Designing a minibinder against a PadR domain protein

The target is a transcription regulator PadR N-terminal domain-containing protein from Deinococcales.

Target sequence: MDLNLLRGNLDLILLSVLEREGGYGQDISKRVDALTGGEIRLNAGSLYPALHRLERAGFLTASSVTPARGGPPVKTYLLTDAGRAELGRRRESYRSFDEALRSLW

Starting binder sequence: SELEEELSRAWERGERAQGRLVRRVFRAKRSGSESDKRKAKAALRRYIRAWERVDELQDLIEQ

Folding the sequences together gives this model.
């Protein structure tokens, strides 16, 4: 995946980092930073609107999860089955887009 | 803050520029026309500028 073109694909990035394991706010932000080598830095103003959009579309759900080490429950975002299907569609669409873009040069 | 509100708006503009870029690239692929290729390249430039603005705002917030 071309990192220079991932910036506008925030939804694809979020679905990707949540594919194997649910996450909460700052944890998701840290995963995005790691995945993109620091090129995409999320704050509350960008992260939460995207999470809400994906949840409203049915691609994520939120639940309270008590951490394995204990402590108060945290609100964790999880991929739904629709979210997994959408991730697959978006990966294929991005691949096709990248091929098409390169062919124009 | 004012900068954080501007960053949120700039991010939205960047996402819209991405949508337009994707549509224009696929249109150019389908048509093969030079006019559609020029429009796709213009959309790419707008996409780049939009995300450069997001970078600028993030840097201002972090200083």
């Amino acid at each position: 995946m071309d990192l220079n073109l991932l910036r506008g694909n925030l939804d694809l990035i979020l679905l990707s980092v949540l594919e194997r394991e649910g996450g909460y706010g700052q944890d998701i932000s840290k995963r995005v930073d790691a995945l993109t080598g620091g090129e995409i830095r999320l704050n509350a103003g960008s992260l939460y609107p995207a999470l809400h959009r994906l949840e409203r579309a049915g691609f994520l759900t939120a639940s309270s999860v008590t951490p394995a080490r204990g402590g108060p429950p945290v609100k964790t975002y999880l991929l739904t089955d629709a979210g997994r299907a959408e991730l697959g569609r978006r990966r294929e669409s991005y691949r096709s887009f990248d091929e098409a873009l390169r062919s124009l040069w | 803050s004012e900068l954080e509100e501007e960053l949120s708006r700039a991010w939205e503009r960047g996402e819209r520029a991405q949508g337009r870029l994707v549509r224009r690239v696929f249109r150019a692929k389908r048509s093969g026309s030079e006019s559609d290729k020029r429009k796709a390249k213009a959309a790419l430039r707008r996409y780049i500028r939009a995300w450069e603005r997001v970078d600028e705002l993030q840097d201002l917030i972090e200083q």

All the structures and binding outcomes here are computed predictions, not measurements.

The first step changes binder Trp51 to Gln, and predicted engagement with the target is severely impaired. From the binder's second helix, Trp51 lies against target Arg7 and Gly8. Glutamine is smaller and more polar, and with it the binder has no reliable placement, which suggests that this patch needs a broad, flat partner. The starting sequence remains the working design.

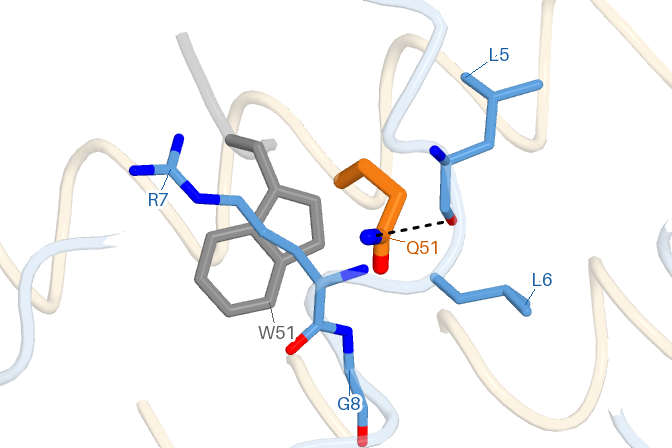
Binder Trp51 to Gln, with the old side chain in gray, the new one in orange and target Leu5 through Gly8 in blue. These views use one predicted model apiece and draw its polar contacts as dashes; a bond that most other predictions lack is treated as absent in the text.

When binder Lys39 to Arg is modeled, the complex is essentially unaffected. Neither side chain makes lasting contact with the target from this spot on the second helix, and the charge stays positive. The working design keeps Lys39.

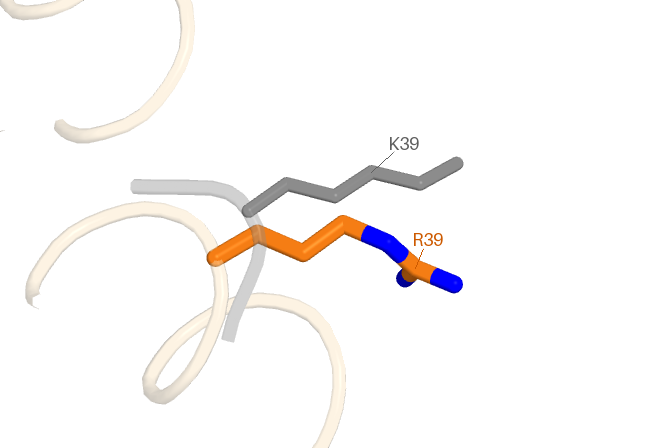
Binder Lys39 to Arg, with no target residue near enough to draw.

Changing binder Glu15 to Lys and Tyr47 to Met seems to diminish predicted affinity greatly. Glu15, on the first helix, forms a salt bridge with target Arg53. Tyr47, on the second, rests on target Leu5 and hydrogen bonds to the backbone of Leu5 and Gly8. The variant finds no convincing position and is dropped. The reversed charge, the lost ring and hydroxyl, or both could be responsible.

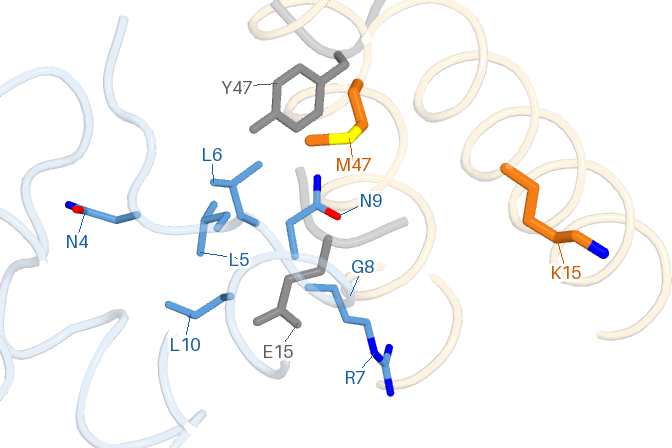
Binder Glu15 to Lys and Tyr47 to Met, with target Asn4 through Leu10.

If the binder takes on Glu15 to Asp, its predicted engagement is preserved. The shorter acid gives up the salt bridge to target Arg53, and binder Trp11 leaves target Leu42. Meanwhile, binder Tyr47 settles against target Gly8, and binder Gln58 hydrogen bonds to target Ser46. Either the bridge matters little or these gains offset it. Glu15 stays.

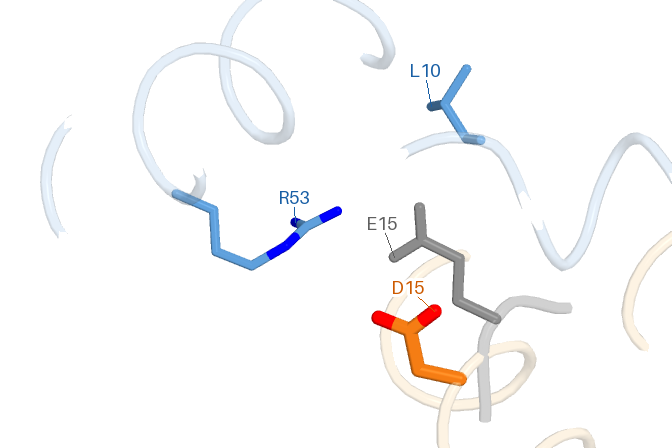
Binder Glu15 to Asp, near target Leu10 and Arg53.

Modeling binder Val54 to Met with Gln58 to Asp destabilizes the complex. Both sit on the second helix, where Val54 only grazes target Arg7 and Gln58 hydrogen bonds to the backbone of target Arg41. The variant's placement is uncertain. Methionine may crowd the site, or aspartate may fail to replace the hydrogen bond, but the effects cannot be separated. Neither is kept.

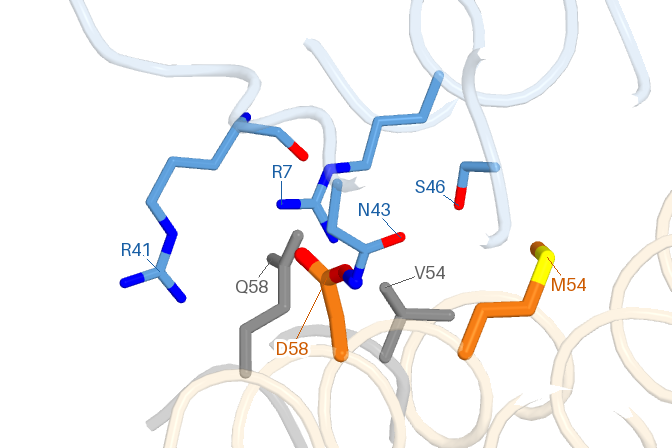
Binder Val54 to Met and Gln58 to Asp, with target Arg7, Arg41, Asn43 and Ser46.

Binder Asp55 to Gly appears to diminish computed affinity. Asp55 forms a salt bridge with target Arg7, and without it no dependable arrangement emerges. Glycine both removes the charge and tends to loosen helices, so either effect could contribute. The working design retains Asp55.

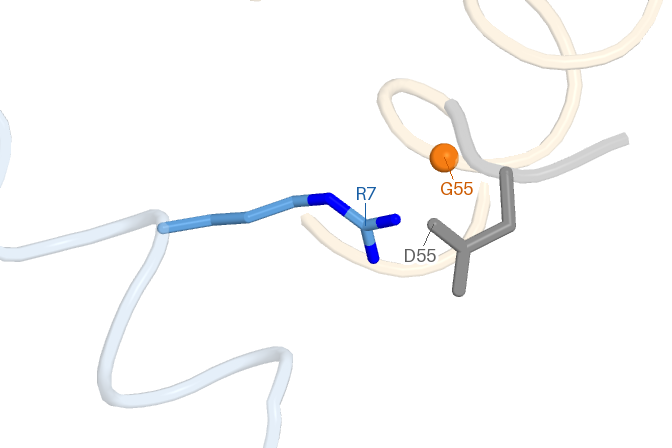
Binder Asp55 to Gly, beside target Arg7.

If the binder takes on Ser8 to Gly and Gln18 to Phe, its engagement is predicted to be enhanced. Where Gln18 meets only target Gly8, Phe18 reaches from the first helix across target Gly8, Asn9, Tyr94 and Phe97. Binder position 8 goes from no persistent contact to brushing target Gly45. Binder Leu7 also comes to rest on target Asn43, and binder Tyr47 on target Gly8. A new ring among aromatic neighbors is a plausible explanation, though neither substitution is tested alone. Both enter the working design.

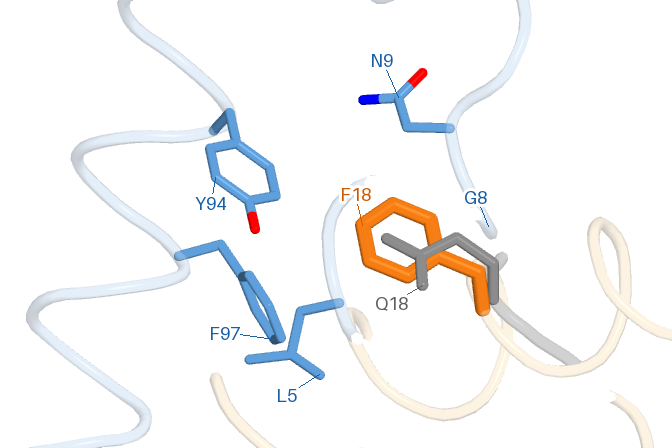
Binder Gln18 to Phe, among target Leu5, Gly8, Asn9, Tyr94 and Phe97.

With binder Gln58 to Trp, the modeled complex is about as stable as before. Tryptophan keeps glutamine's packing and backbone hydrogen bond at target Arg41 and spreads onto Leu42 and Asn43. Covering more of this partly polar surface brings no evident benefit, so Gln58 stays.

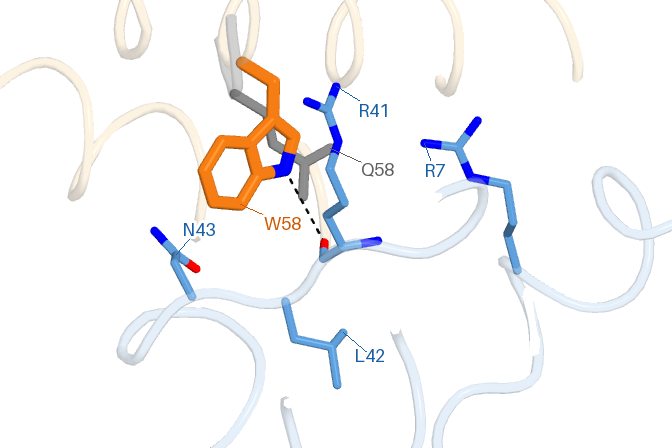
Binder Gln58 to Trp, with target Arg7, Arg41, Leu42 and Asn43.

Binder Asp59 to Glu seems to leave predicted affinity intact. The longer acid loses the salt bridge with target Arg41, and binder Gln58 stops packing against that arginine. This bridge near the end of the second helix may therefore contribute little. The substitution is not carried forward.

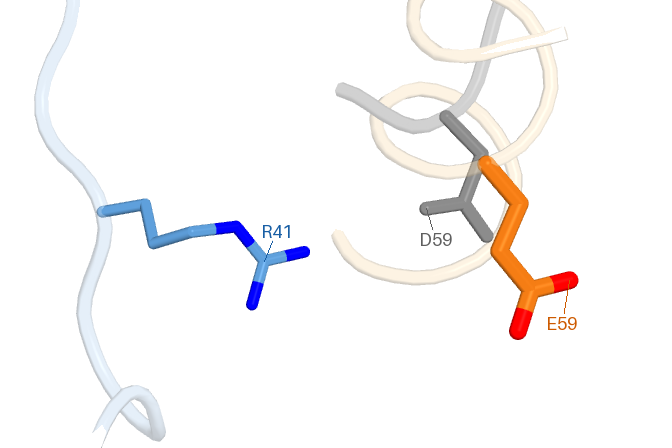
Binder Asp59 to Glu, beside target Arg41.

Giving the binder Phe26 to Val and Lys41 to His is expected to impair engagement severely. Phe26, on the first helix, covers Ser96, Phe97 and Ala100 on a target helix, while binder Lys41, on the second, lies against target Trp105. Both replacements have less reach and may leave gaps, but the variant cannot be placed with confidence and neither can be singled out. Both are discarded.

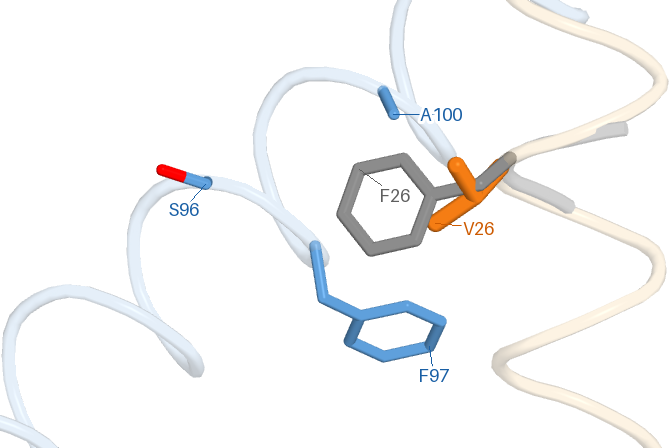
Binder Phe26 to Val, overlaid on the earlier pose beside target Ser96, Phe97 and Ala100.

When binder Tyr47 to Thr is modeled, the complex is destabilized. In the working design, Tyr47 nestles against target Asn4, Leu5 and Gly8 and hydrogen bonds to their backbone. Threonine holds none of these contacts, probably because it is too short. Binder Phe18 trades target Tyr94 for Leu5, and binder Trp51 picks up target Asn4 and a backbone hydrogen bond with Arg7, but this apparently does not compensate. Tyr47 stays.

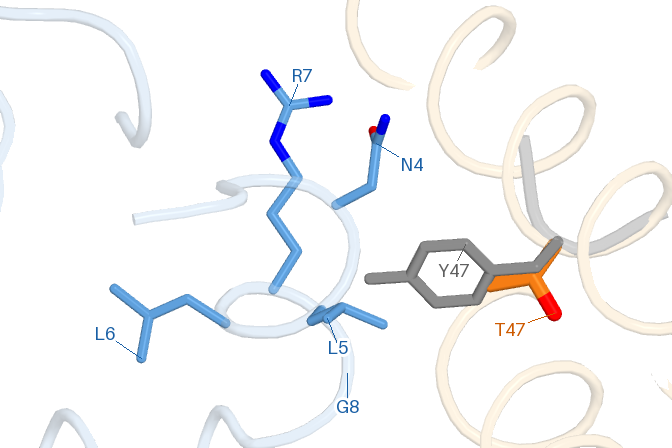
Binder Tyr47 to Thr, alongside target Asn4 through Gly8.

Binder Val25 to Lys sharply diminishes predicted affinity. Val25 points from the first helix into a hydrophobic patch of target Phe97, Ala100, Leu101 and Leu104. Lysine leaves the binder without a well-defined position, likely because burying a long, charged side chain there is costly. The working design keeps valine.

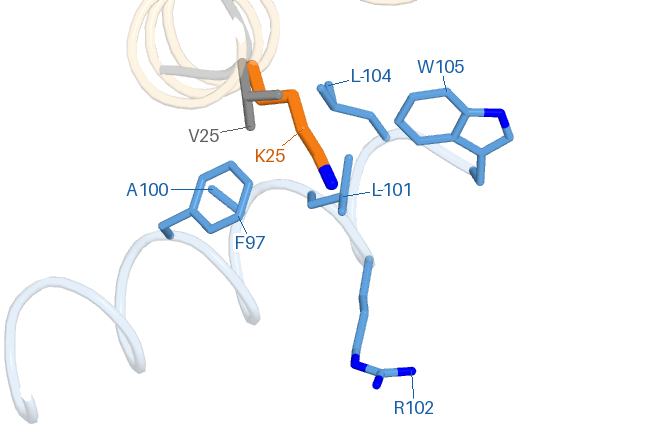
Binder Val25 to Lys, overlaid on the earlier pose among target Phe97, Ala100, Leu101 and Leu104.

If the binder takes on Trp11 to Met and Phe26 to Ile, its predicted engagement is greatly impaired. Trp11 sits against target Leu10, Leu42 and Ser46, and Phe26 against target Ser96, Phe97 and Ala100. With both rings gone from the first helix, no trustworthy arrangement is found, and the pair is dropped. Losing Phe26 again accompanies a large setback, though again alongside another substitution.

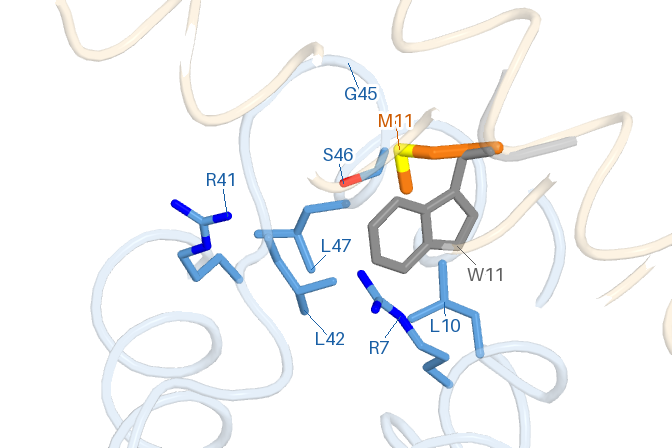
Binder Trp11 to Met, overlaid on the earlier pose near target Leu10, Leu42 and Ser46.

Modeling binder Trp51 to Phe stabilizes the complex. The smaller ring still lies against target Arg7 and Gly8, and binder Ala40 now meets target Trp105. Given glutamine's poor showing here, the site seems to favor an aromatic face, and a compact one may let the second helix seat better. Phe51 joins the working design.

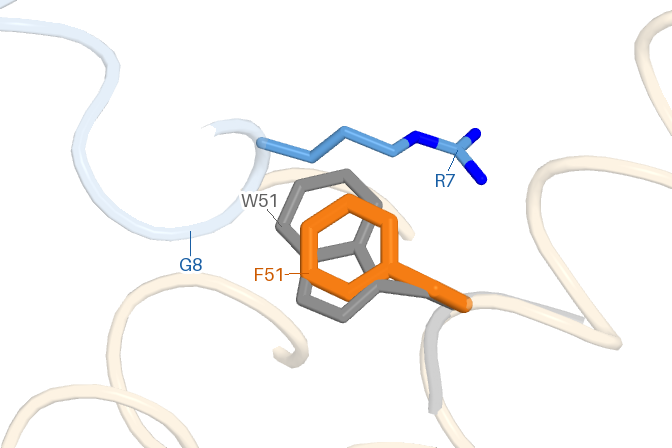
Binder Trp51 to Phe, beside target Arg7 and Gly8.

Binder Gly8 to Gln seems to leave computed affinity intact. Glycine only skims target Gly45 and Ser46, whereas glutamine rests against Gly45. There appears to be room for a side chain but little reward for it, so glycine stays.

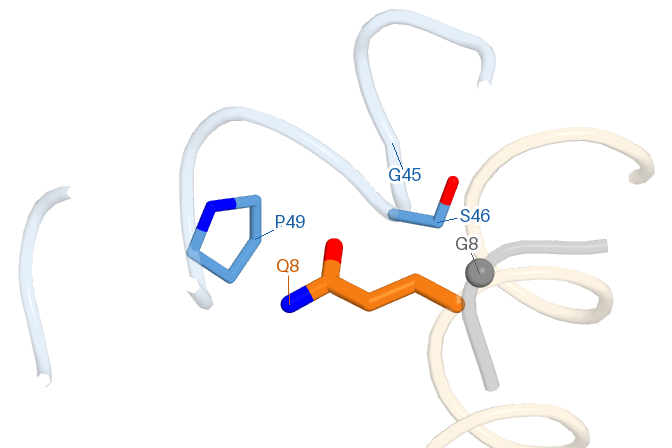
Binder Gly8 to Gln, near target Gly45, Ser46 and Pro49.

If the binder takes on Val22 to Ser, its engagement is expected to be enhanced. Both side chains touch target Phe97 from the first helix, while binder Glu15 shifts its packing from target Leu10 to Gly8. These contacts do not explain the gain. Ser22 is carried forward.

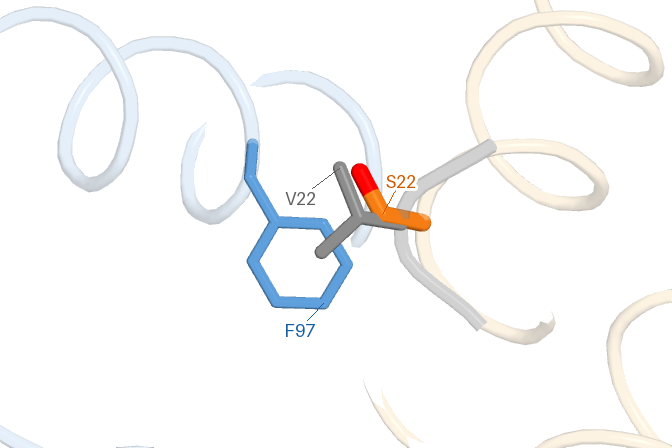
Binder Val22 to Ser, beside target Phe97.

When binder Gln58 to Glu is modeled, the complex is largely unaffected. A hydrogen bond to the backbone of target Arg41 gives way to a salt bridge with target Arg7, and binder Glu12 pairs with target Arg53. The exchange looks roughly even, and Gln58 remains.

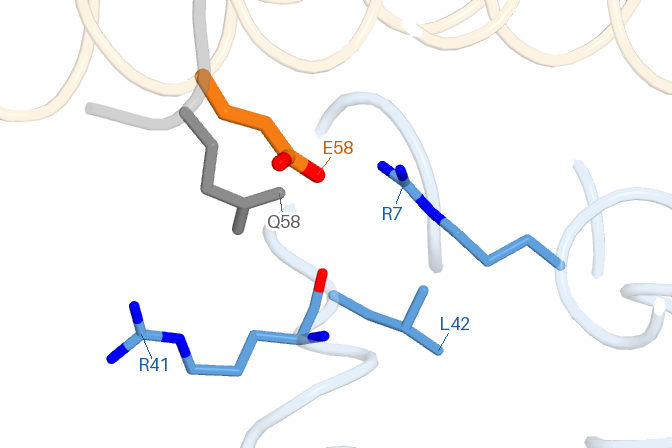
Binder Gln58 to Glu, with target Arg7, Arg41 and Leu42.

Binder Phe18 to His together with Phe26 to Asn appears to diminish predicted affinity steeply. Both phenylalanines touch target Phe97, with Phe18 also covering target Gly8, Asn9 and Tyr94, and Phe26 covering target Ser96 and Ala100. The more polar pair yields no credible placement, plausibly because it strips away hydrophobic packing around Phe97. The share due to each is unknown, and neither is kept.

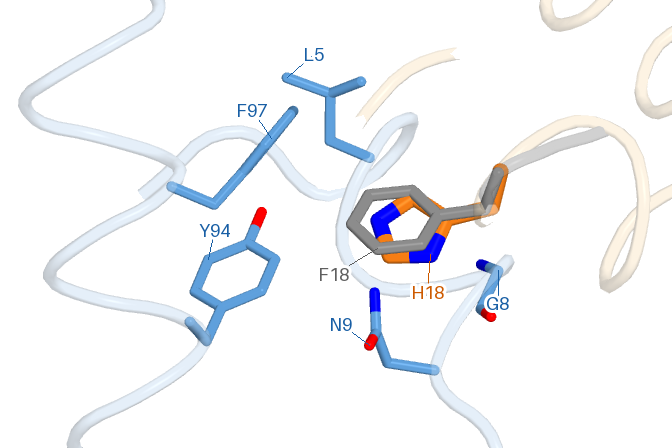
Binder Phe18 to His, overlaid on the earlier pose among target Gly8, Asn9, Tyr94 and Phe97.

If the binder takes on Trp11 to Thr, its predicted engagement is enhanced. Trp11 contacts target Leu10, Ile40, Leu42 and Ser46 and hydrogen bonds to the backbone of Arg7. Threonine touches only Ser46, forming a hydrogen bond with it. Binder Glu15 leaves target Gly8, but binder Glu4 now rests on target Gly45 and hydrogen bonds to its backbone, and binder Gln58 adds a hydrogen bond to target Arg41. A small polar side chain may let the start of the first helix fit more closely. Thr11 is kept.

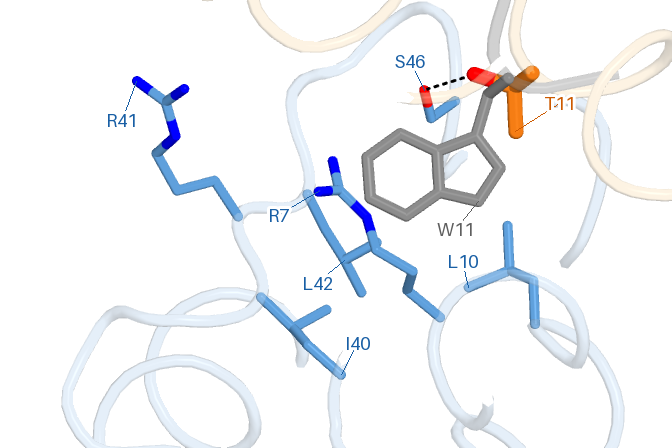
Binder Trp11 to Thr, with target Arg7, Leu10, Ile40, Leu42 and Ser46.

The best design overall carries Ser8 to Gly, Trp11 to Thr, Gln18 to Phe, Val22 to Ser and Trp51 to Phe. It fares far better than the start in the predictions, and its interface is modeled with confidence.

Final binder sequence: SELEEELGRATERGERAFGRLSRRVFRAKRSGSESDKRKAKAALRRYIRAFERVDELQDLIEQ

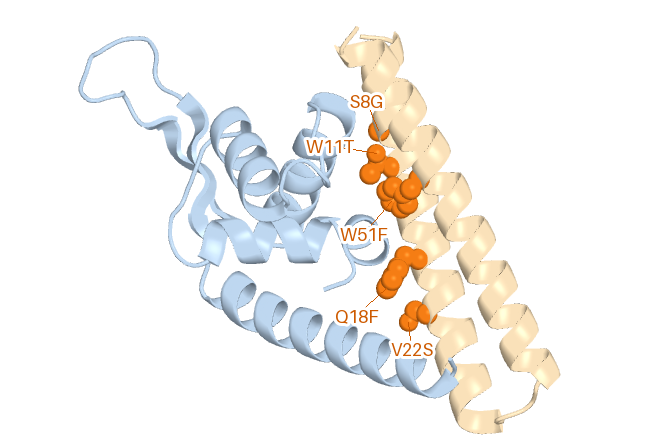
The whole final complex, with the target in pale blue, the binder in pale orange and the side chains that differ from the start as orange spheres.

Against this target, the predictions favor a hydrophobic face on the binder's first helix, with Phe18, Val25 and Phe26 gathered around target Phe97. Val25 is tested alone, while the evidence for the phenylalanines comes from paired substitutions. On the second helix, they favor Tyr47 to reach the backbone of target Asn4, Leu5 and Gly8, an aromatic ring at 51, preferably phenylalanine, and Asp55 to pair with target Arg7.

Small hydroxyl side chains are favored at binder position 11, facing target Ser46, and at 22, beside target Phe97. Binder positions 8, 15, 39, 58 and 59 tolerate the single substitutions tried, even when contacts are added or a salt bridge is lost. The predictions argue against lysine at binder position 25, a short side chain at 47, glutamine at 51 and glycine at 55 and, more tentatively, against giving up Phe18 or Phe26.